User: How can an antibody grip a surface that mixes long, charged arginines with exposed hydrophobic side chains? That is the problem at this site on a FeoA family protein from Archaeoglobales.

The target: MSLTPLALMKEGSRGIVASIAGGRGAHRNLEDLGIVAGKEIRVIRNSGGAVLVAVNGTRLVVGRGLAMKVMVDAEQKN

The starting antibody Fv: VH: EVKLEESGGGLVQPGGSMKLSCAASGFTDKNYFMDWVRQSPEKGLEWVAEIYDSNNPNAIHYAESVKGRFTVSRDDSKSSVYLQMNSLRAEDTGIYYCSGSTFDYWGQGTLVTVSA VL: QVVLTQSPGIMSASPGEKVTITCSASSSVILMYWFQQKPGTSPKLWIYSTSNLASGVPARFRGSGSGTSYSLTISRMEAEDAATYYCQQFGRSTVTFGGGTKLEIK

The predicted pose of the binder on its target:
């Protein structure tokens, strides 16, 4: 098990969202984007912690602040 | 190396239909987006559609201007992506590109002309 | 949803001049992307995630910006830089391009 903040994941890597740190606002904002525990998330691009991701077939950008709050069980093969 | 090649463009009357094909090869990752982007002198580059996974309806999205008229699909056994265009209008005229892996790769385009 | 407005639409620059192309967004954008296209060819990813140069892009190019205001800058214009440049952003399940800036060499 290797937990990594989404903001720190390498481009091309993927994993399963393990938890969301922070308060109710961060949870609501990330849930509205479809980012919840148990979902697979893939990093398409990462520059300084703002990330372009794929979640459930949806392509979207997550800013650094929120991306630091998403803990991911990252696959180490990439 | 990744290669993309569009085909199927041509002249069509308003209200007509046309199906574009994009042959893709050389991708090593099965989890990548394919996009259709069109280009005209009036509008420049205009995104048309994306597809991540043909088996997941949440993985297929369209620009509002084409929603309900265009259908994107993907056949992994043929390494191909398709764009079915129905109810064509003059404003659909342009060069249609397929683009892969979130715009890392582009085909050379196929011209679609919608004219009476 | 988000409208990207590029300025100027067309411009000319002499070799060695500094060039700045702007992209204004109708609402806040986290990351901006830039594409270069020469006549008769397909677009090429030029600058990704606001400030990163794509592979093979000369170091004279710079991307910058945040919020609703982004720019592509060429520190010293070269003849090979004559092209049309498009900005692009990702919305939720959408993609938006700017209208383009045609850059010509004098």
């Amino acid at each position: 098990m290797s937990l990594t903040p989404l903001a720190l994941m390498k481009e091309g890597s993927r994993g399963i969202v393990a938890s969301i740190a922070g308060g109710r606002g961060a949870h609501r904002n990330l849930e509205d984007l479809g980012i919840v525990a148990g979902k697979e998330i893939r990093v398409i691009r990462n520059s300084g912690g703002a990330v372009l991701v794929a979640v459930n077939g949806t392509r979207l950008v997550v800013g650094r602040g929120l991306a630091m709050k998403v803990m991911v069980d990252a696959e180490q093969k990439n | 190396e990744v290669k993309l090649e569009e085909s199927g463009g041509g002249l069509v009357q308003p209200g007509g239909s046309m199906k574009l094909s994009c042959a893709a090869s050389g991708f090593t990752d099965k989890n990548y987006f394919m996009d259709w982007v069109r280009q005209s002198p009036e509008k420049g580059l205009e995104w048309v559609a994306e597809i991540y996974d043909s088996n997941n309806p949440n993985a297929i999205h369209y620009a509002e201007s084409v929603k309900g008229r265009f259908t994107v699909s993907r056949d992994d056994s043929k390494s191909s992506v398709y764009l079915q265009m129905n109810s064509l209008r003059a404003e659909d005229t342009g060069i249609y590109y397929c683009s892969g892996s979130t715009f890392d790769y582009w085909g050379q385009g196929t011209l679609v002309t919608v004219s009476a | 949803q988000v409208v990207l407005t590029q300025s100027p639409g067309i411009m000319s620059a002499s070799p060695g001049e500094k060039v700045t192309i702007t992209c204004s967004a109708s609402s806040s954008v986290i990351l901006m992307y830039w594409f270069q296209q020469k006549p008769g060819t397909s677009p090429k990813l030029w600058i990704y995630s606001t400030s990163n140069l794509a592979s093979g892009v000369p170091a004279r190019f710079r991307g910058s910006g945040s919020g609703t205001s982004y720019s592509l800058t060429i520190s010293r214009m070269e003849a090979e830089d004559a092209a049309t440049y498009y900005c692009q952003q990702f919305g939720r399940s959408t993609v938006t391009f700017g209208g383009g800036t045609k850059l010509e060499i004098k």

Model: Arginines generally pair with carboxylates, while hydrophobic patches need close-fitting cover. Every structure and outcome here comes from prediction, and none from a binding experiment. Numbering runs sequentially along each chain; H: and L: mark the antibody's heavy and light chains, and unprefixed residues are the target's. Each round is compared with the reference, the best design so far.

User: What does glutamate in place of H:Thr102 do?

Model: Predicted binding is essentially unchanged, so the reference stays. This CDR-H3 threonine hydrogen-bonds to Arg45 and Arg59. Glutamate trades those bonds for a salt bridge with Arg59 and contact with Leu52, apparently an even exchange.

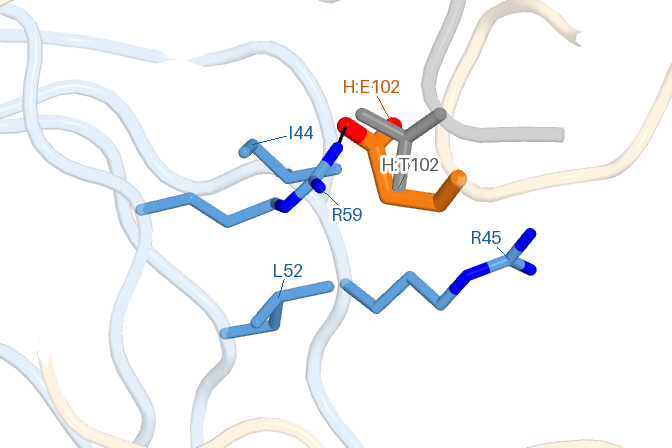
Glutamate in place of H:Thr102 near Ile44, Arg45, Leu52 and Arg59, with the old side chain gray, the new orange and the target blue. Dashes in these pictures mark polar contacts in a single prediction; a bond that most other predictions lack is treated as absent in the text.

User: And aspartate in place of H:Asn31, with serine in place of L:Thr94?

Model: The pair is predicted to boost binding and becomes the reference. In CDR-H1, asparagine makes a backbone hydrogen bond to Arg42, whereas aspartate forms salt bridges with Arg14 and Arg42. Neither residue at L:94 steadily touches the target, so charge pairing is the likelier cause, though it isn't isolated.

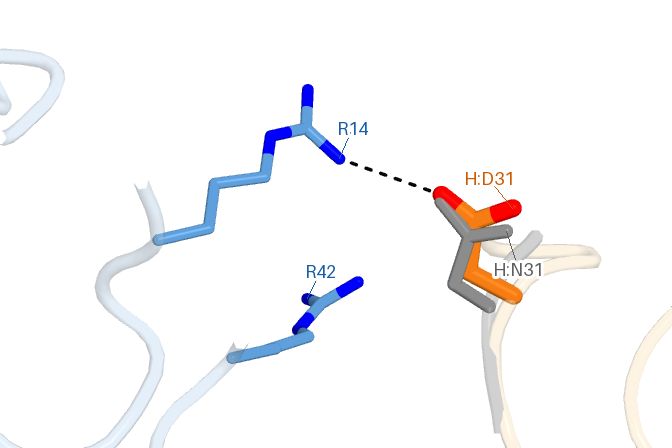
Aspartate in place of H:Asn31, with Arg14 and Arg42.

User: Isoleucine in place of H:Thr102, plus lysine in place of L:Arg92?

Model: This ranks far worse. Isoleucine keeps nonpolar contacts but loses threonine's hydrogen bonds and, unlike glutamate, offers no polar substitute. Lysine, in CDR-L3, still bonds to the Asp32 backbone but leaves Leu33. Either loss could contribute.

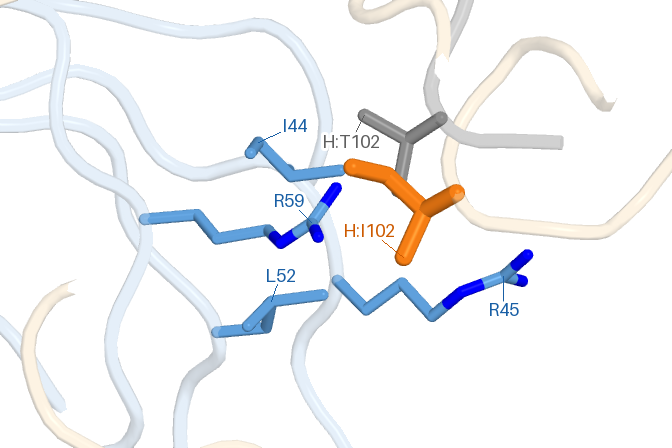
Isoleucine in place of H:Thr102, among Ile44, Arg45, Leu52 and Arg59.

User: What about valine in place of L:Leu31?

Model: It is predicted to be harmless, but leucine stays. The shorter CDR-L1 side chain keeps Val61 and gives up Ala50, suggesting that the latter contact is dispensable.

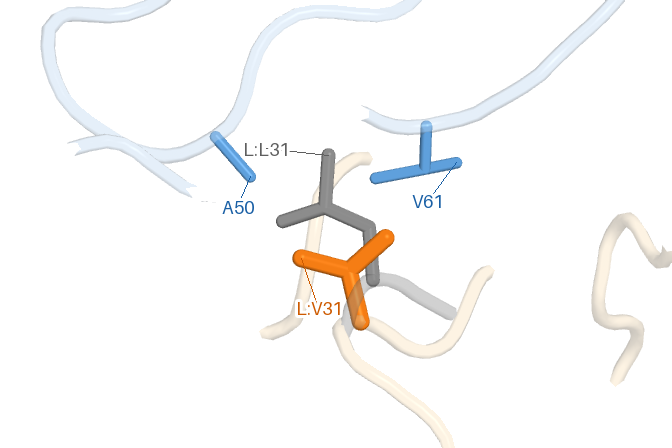
Valine in place of L:Leu31, beside Ala50 and Val61.

User: And phenylalanine in place of L:Leu31?

Model: Predicted binding is sharply reduced. The ring retains Ala50 and Val61 and also reaches Ser47, so lost contacts don't explain it. It may be too bulky for this spot.

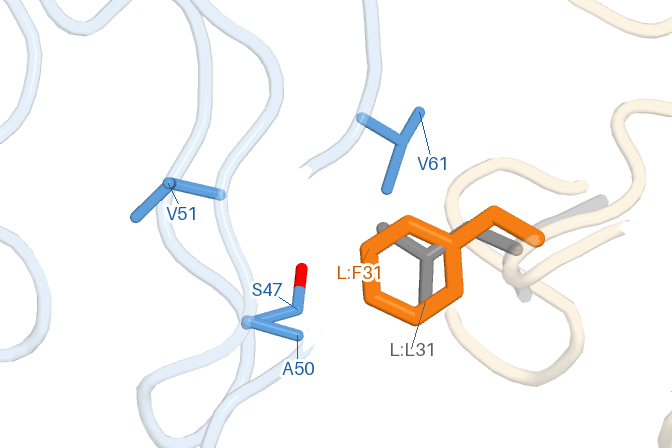
Phenylalanine in place of L:Leu31, with Ser47, Ala50, Val51 and Val61.

User: How about asparagine in place of H:Asp104 and histidine in place of L:Tyr33?

Model: They rank far worse, and the complex cannot be modelled reliably. The reference's CDR-H3 aspartate pairs with Arg45, while the tyrosine grazes Arg45, Leu52 and Val61. Removing the charge is a plausible cause, but the smaller ring may matter too.

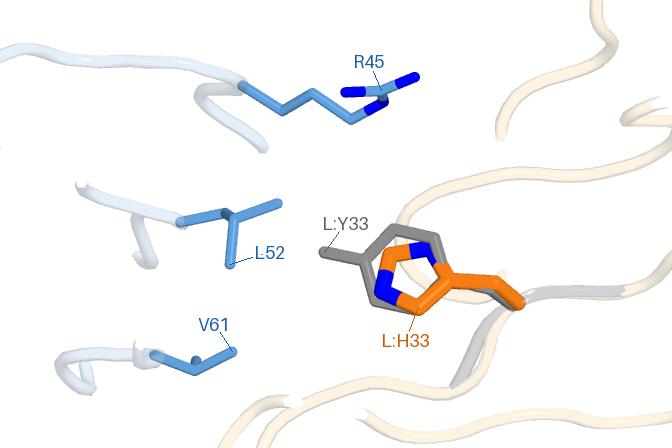
Histidine in place of L:Tyr33, laid onto the earlier pose near Arg45, Leu52 and Val61.

User: Phenylalanine in place of L:Ile30, with glutamate in place of L:Gly91?

Model: Together they are predicted to diminish binding greatly. Phenylalanine keeps isoleucine's contacts with Val61 and Gly63 and adds Ala50, but L:Tyr48 loses Arg45. Glycine lies lightly against Arg59; glutamate only brushes Val61, finding no charged partner. The added bulk may disturb the loops.

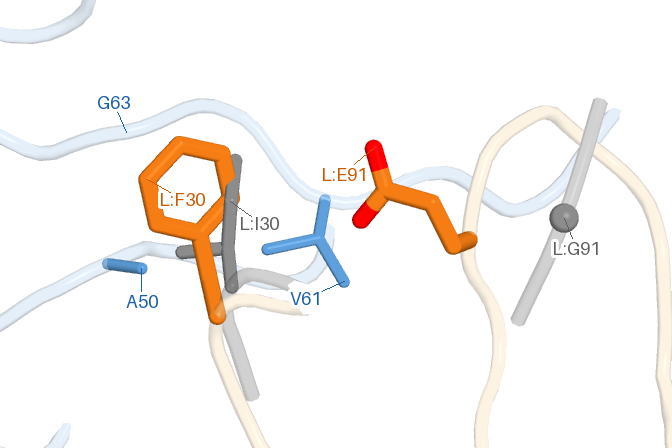
Phenylalanine in place of L:Ile30 and glutamate in place of L:Gly91, near Ala50, Val61 and Gly63.

User: What of arginine in place of L:Gly91, alone?

Model: It is predicted to be very harmful. Like glycine, it scarcely meets Arg59, so the contacts offer no explanation. With both charges faring poorly here, CDR-L3 may need glycine's small size or flexibility.

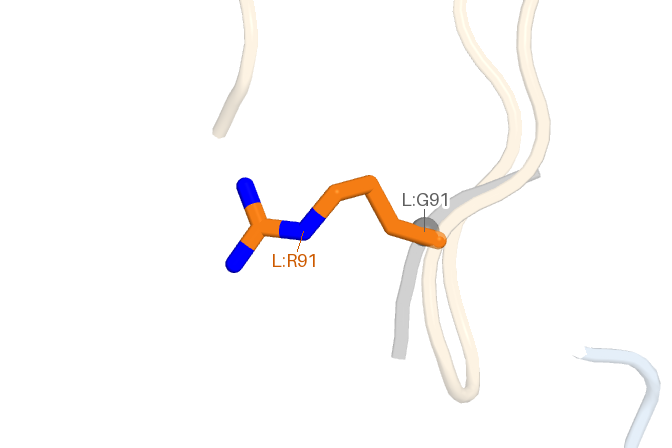
Arginine in place of L:Gly91, with no target residue close enough to draw.

User: Tyrosine in place of H:Phe33 and alanine in place of H:Asp104?

Model: The design ranks worse. Tyrosine keeps Ala54 and Arg59, exchanges Thr58 for Ile44 and hydrogen-bonds to the Gly57 backbone. Alanine cannot form the salt bridge with Arg45, which may outweigh anything the tyrosine adds.

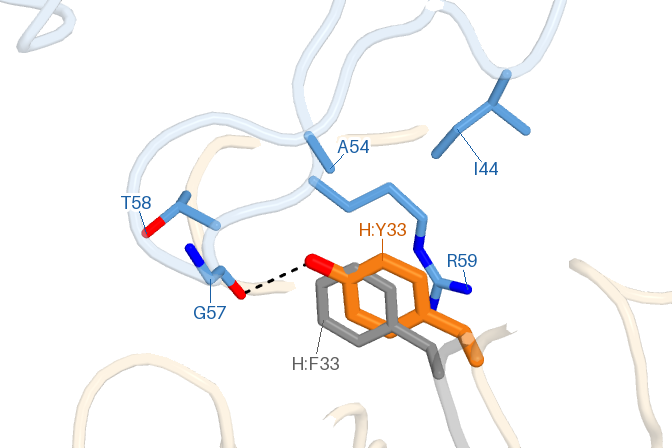
Tyrosine in place of H:Phe33, with Ile44, Ala54, Gly57, Thr58 and Arg59.

User: Lysine in place of H:Glu50, with serine in place of H:Asp104?

Model: Predicted binding is greatly reduced, and no trustworthy arrangement emerges. The CDR-H2 glutamate normally pairs with Arg59 and hydrogen-bonds to Thr58. Lysine would presumably repel Arg59, while serine removes the charge facing Arg45.

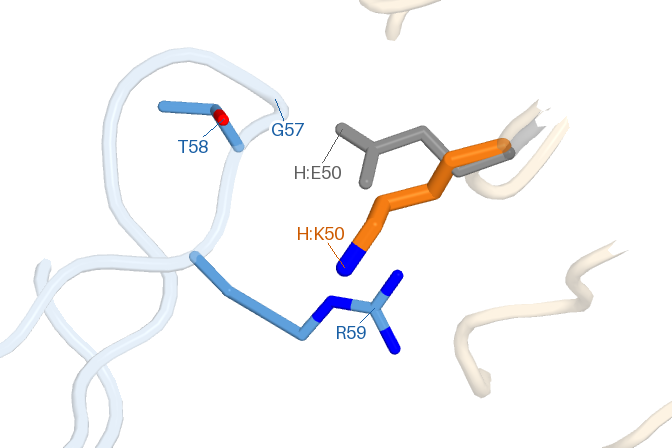
Lysine in place of H:Glu50, laid onto the earlier pose near Gly57, Thr58 and Arg59.

User: Does leucine in place of L:Arg92 matter?

Model: It ranks about level, and arginine stays. Leucine loses the bond to the Asp32 backbone and the Leu33 contact, merely skimming Asp32 and Leu60. That tolerance hints that the earlier isoleucine and lysine pair suffers mainly from the isoleucine.

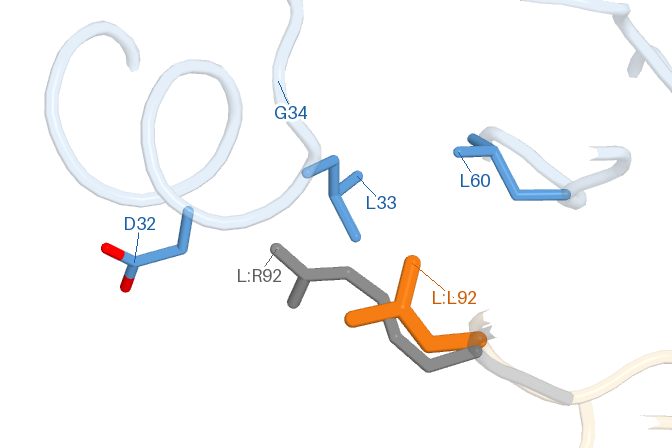
Leucine in place of L:Arg92, near Asp32, Leu33, Gly34 and Leu60.

User: And leucine in place of H:Tyr52?

Model: Predicted binding is improved, making this the reference. Tyrosine rests against Gly57, whereas leucine only grazes Gly57 and Arg42. The contacts don't account for the gain; perhaps a smaller side chain lets CDR-H2 settle more easily.

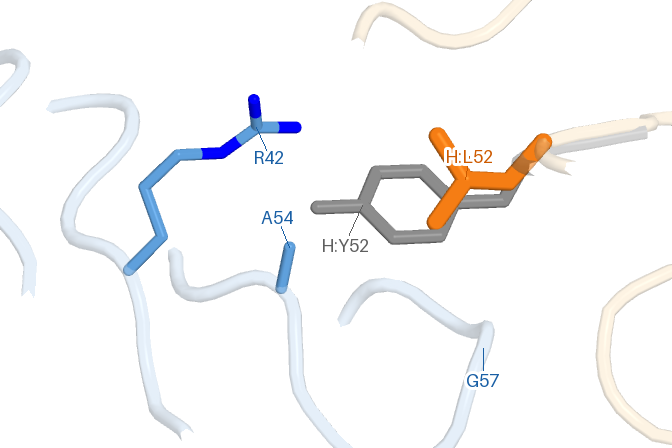
Leucine in place of H:Tyr52, near Arg42, Ala54 and Gly57.

User: Glutamate in place of H:Asp31, plus tyrosine in place of H:Asp104?

Model: The combination is predicted to be harmful. Glutamate preserves the salt bridges with Arg14 and Arg42, but tyrosine hardly reaches Arg45, and H:Glu50 loses its bond to Thr58. The missing charge at H:104 is again the main suspect.

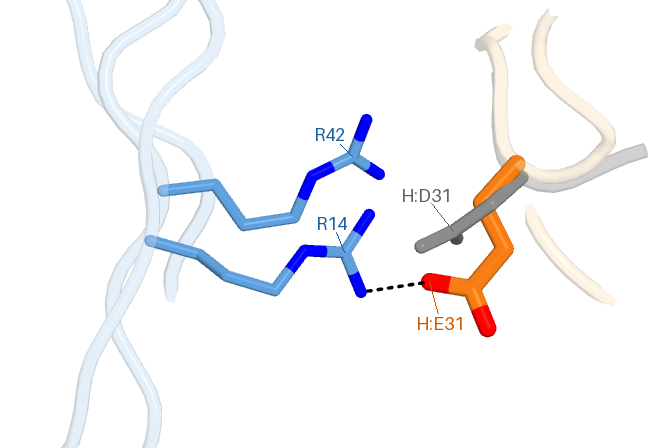
Glutamate in place of H:Asp31, with Arg14 and Arg42.

User: Histidine in place of H:Asn58 and methionine in place of L:Phe90?

Model: These rank far worse. Histidine, like asparagine, has only glancing contacts around Asn56 and Gly57. Methionine keeps Leu52 but loses the ring's contact with Arg59, while H:Glu50 lets go of Thr58 and H:Thr102 of Ile44. A flat ring may support the arginine better than a flexible chain does.

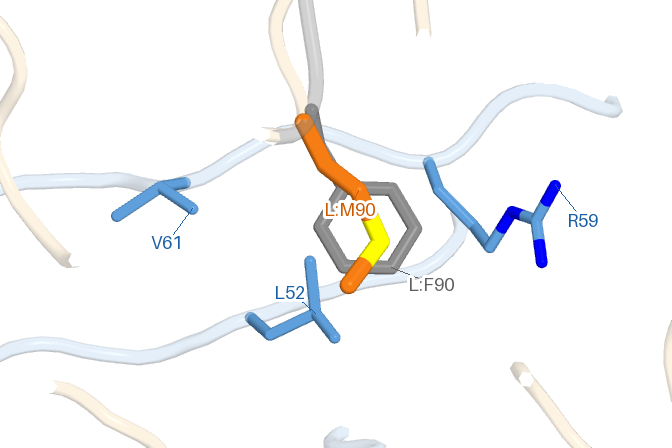
Methionine in place of L:Phe90, with Leu52, Arg59 and Val61.

User: What about asparagine in place of H:Asp35, with valine in place of H:Thr102?

Model: They are predicted to diminish binding severely. Asparagine loses the salt bridge with Arg59, and valine leans on Arg45 without threonine's hydrogen bonds. H:Asp31 also parts from Arg42. Both edits strip polar partners from Arg59, which probably outweighs a new backbone bond to it from L:Ser93.

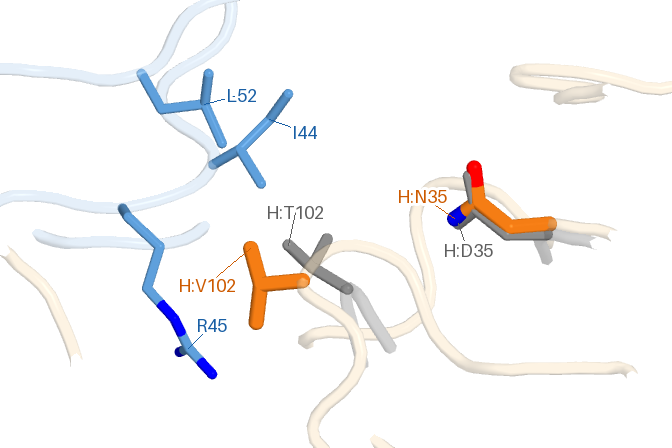
Valine in place of H:Thr102 and asparagine in place of H:Asp35, with the old binder laid onto the new pose near Ile44, Arg45 and Leu52.

User: Tyrosine in place of H:Asp35 and phenylalanine in place of L:Gly91?

Model: This ranks far worse, with no dependable placement on the target. A carboxylate that pairs with Arg59 is gone, and large rings replace small residues near that arginine. Lost charge and crowding could both contribute.

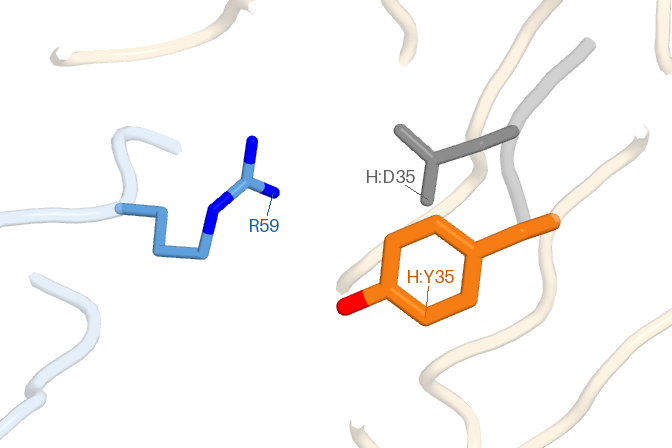
Tyrosine in place of H:Asp35, with Arg59.

User: Glutamate in place of L:Leu31, with glycine in place of L:Ser93?

Model: The pair is predicted to be helpful and becomes the reference. Glutamate keeps Val61 and drops Ala50, forming no salt bridge. Where serine just brushes Thr58, glycine makes a backbone-to-backbone hydrogen bond with Arg59. Nearby, L:Tyr33 settles against Arg45 and L:Phe90 gains Val61, while H:Phe33 shifts from Gly57 and Thr58 to Ile44, and H:Glu50 loses Thr58. Glycine's flexibility may permit a closer fit, though neither edit is isolated.

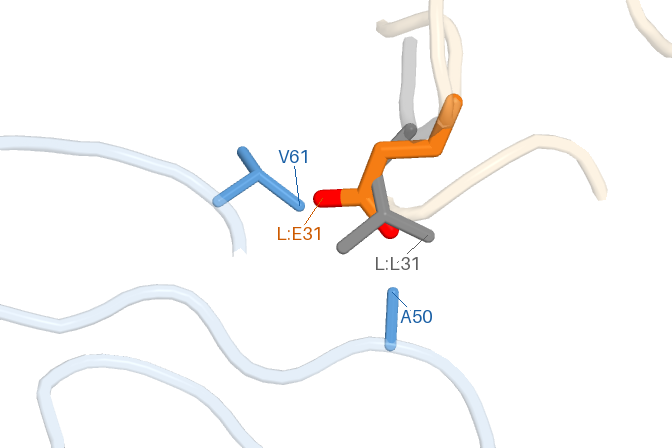
Glutamate in place of L:Leu31, beside Ala50 and Val61.

User: And asparagine in place of L:Phe90?

Model: Predicted binding is drastically reduced, and the docking becomes uncertain. Phenylalanine spans Leu52, Arg59 and Val61, a largely nonpolar surface that a short, polar amide probably cannot cover.

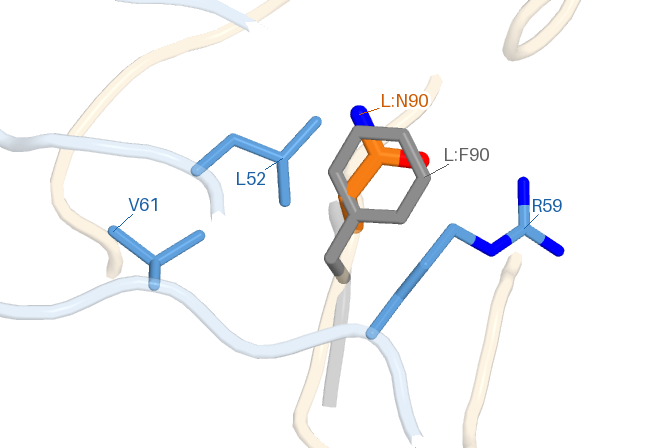
Asparagine in place of L:Phe90, with Leu52, Arg59 and Val61.

User: Which design comes out best?

Model: The one carrying H:Asp31, H:Leu52, L:Glu31, L:Gly93 and L:Ser94. It ranks far better than the start, and its interface is predicted with confidence.

Its sequence: VH: EVKLEESGGGLVQPGGSMKLSCAASGFTDKDYFMDWVRQSPEKGLEWVAEILDSNNPNAIHYAESVKGRFTVSRDDSKSSVYLQMNSLRAEDTGIYYCSGSTFDYWGQGTLVTVSA VL: QVVLTQSPGIMSASPGEKVTITCSASSSVIEMYWFQQKPGTSPKLWIYSTSNLASGVPARFRGSGSGTSYSLTISRMEAEDAATYYCQQFGRGSVTFGGGTKLEIK

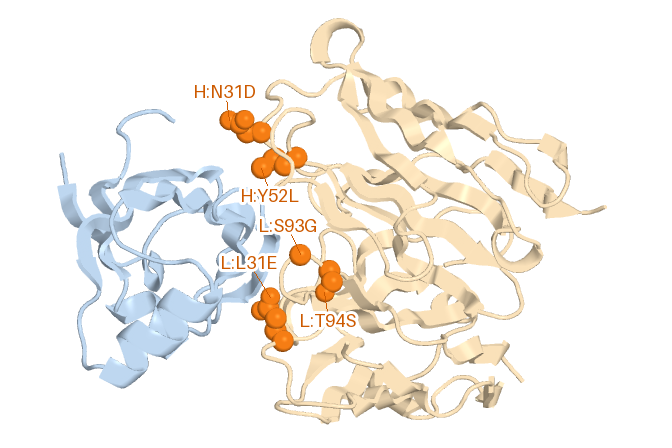
The final complex, with the target pale blue, the binder pale orange and side chains that differ from the start as orange spheres.

User: So what does this target want from a binder?

Model: The predictions favor carboxylates facing its arginines: H:Asp35 and H:Glu50 at Arg59, H:Asp104 at Arg45, and H:Asp31 at Arg14. Every variant that removes the charge at H:35, H:50 or H:104 ranks worse, although each carries another edit. H:102 appears to need a polar partner for Arg59, either threonine or glutamate.

They also favor nonpolar cover, with L:Phe90 across Leu52, Arg59 and Val61, H:Phe33 against Ile44 and Ala54, and L:Ile30 against Val61. Leucine suits H:52 better than tyrosine does, and glycine at L:93 accompanies a backbone bond to Arg59, while L:92 tolerates losing its charge.

The changes to avoid are those that neutralize or reverse the acids, put a purely hydrophobic residue at H:102, remove the ring at L:90, or add bulk at L:31 or L:Gly91.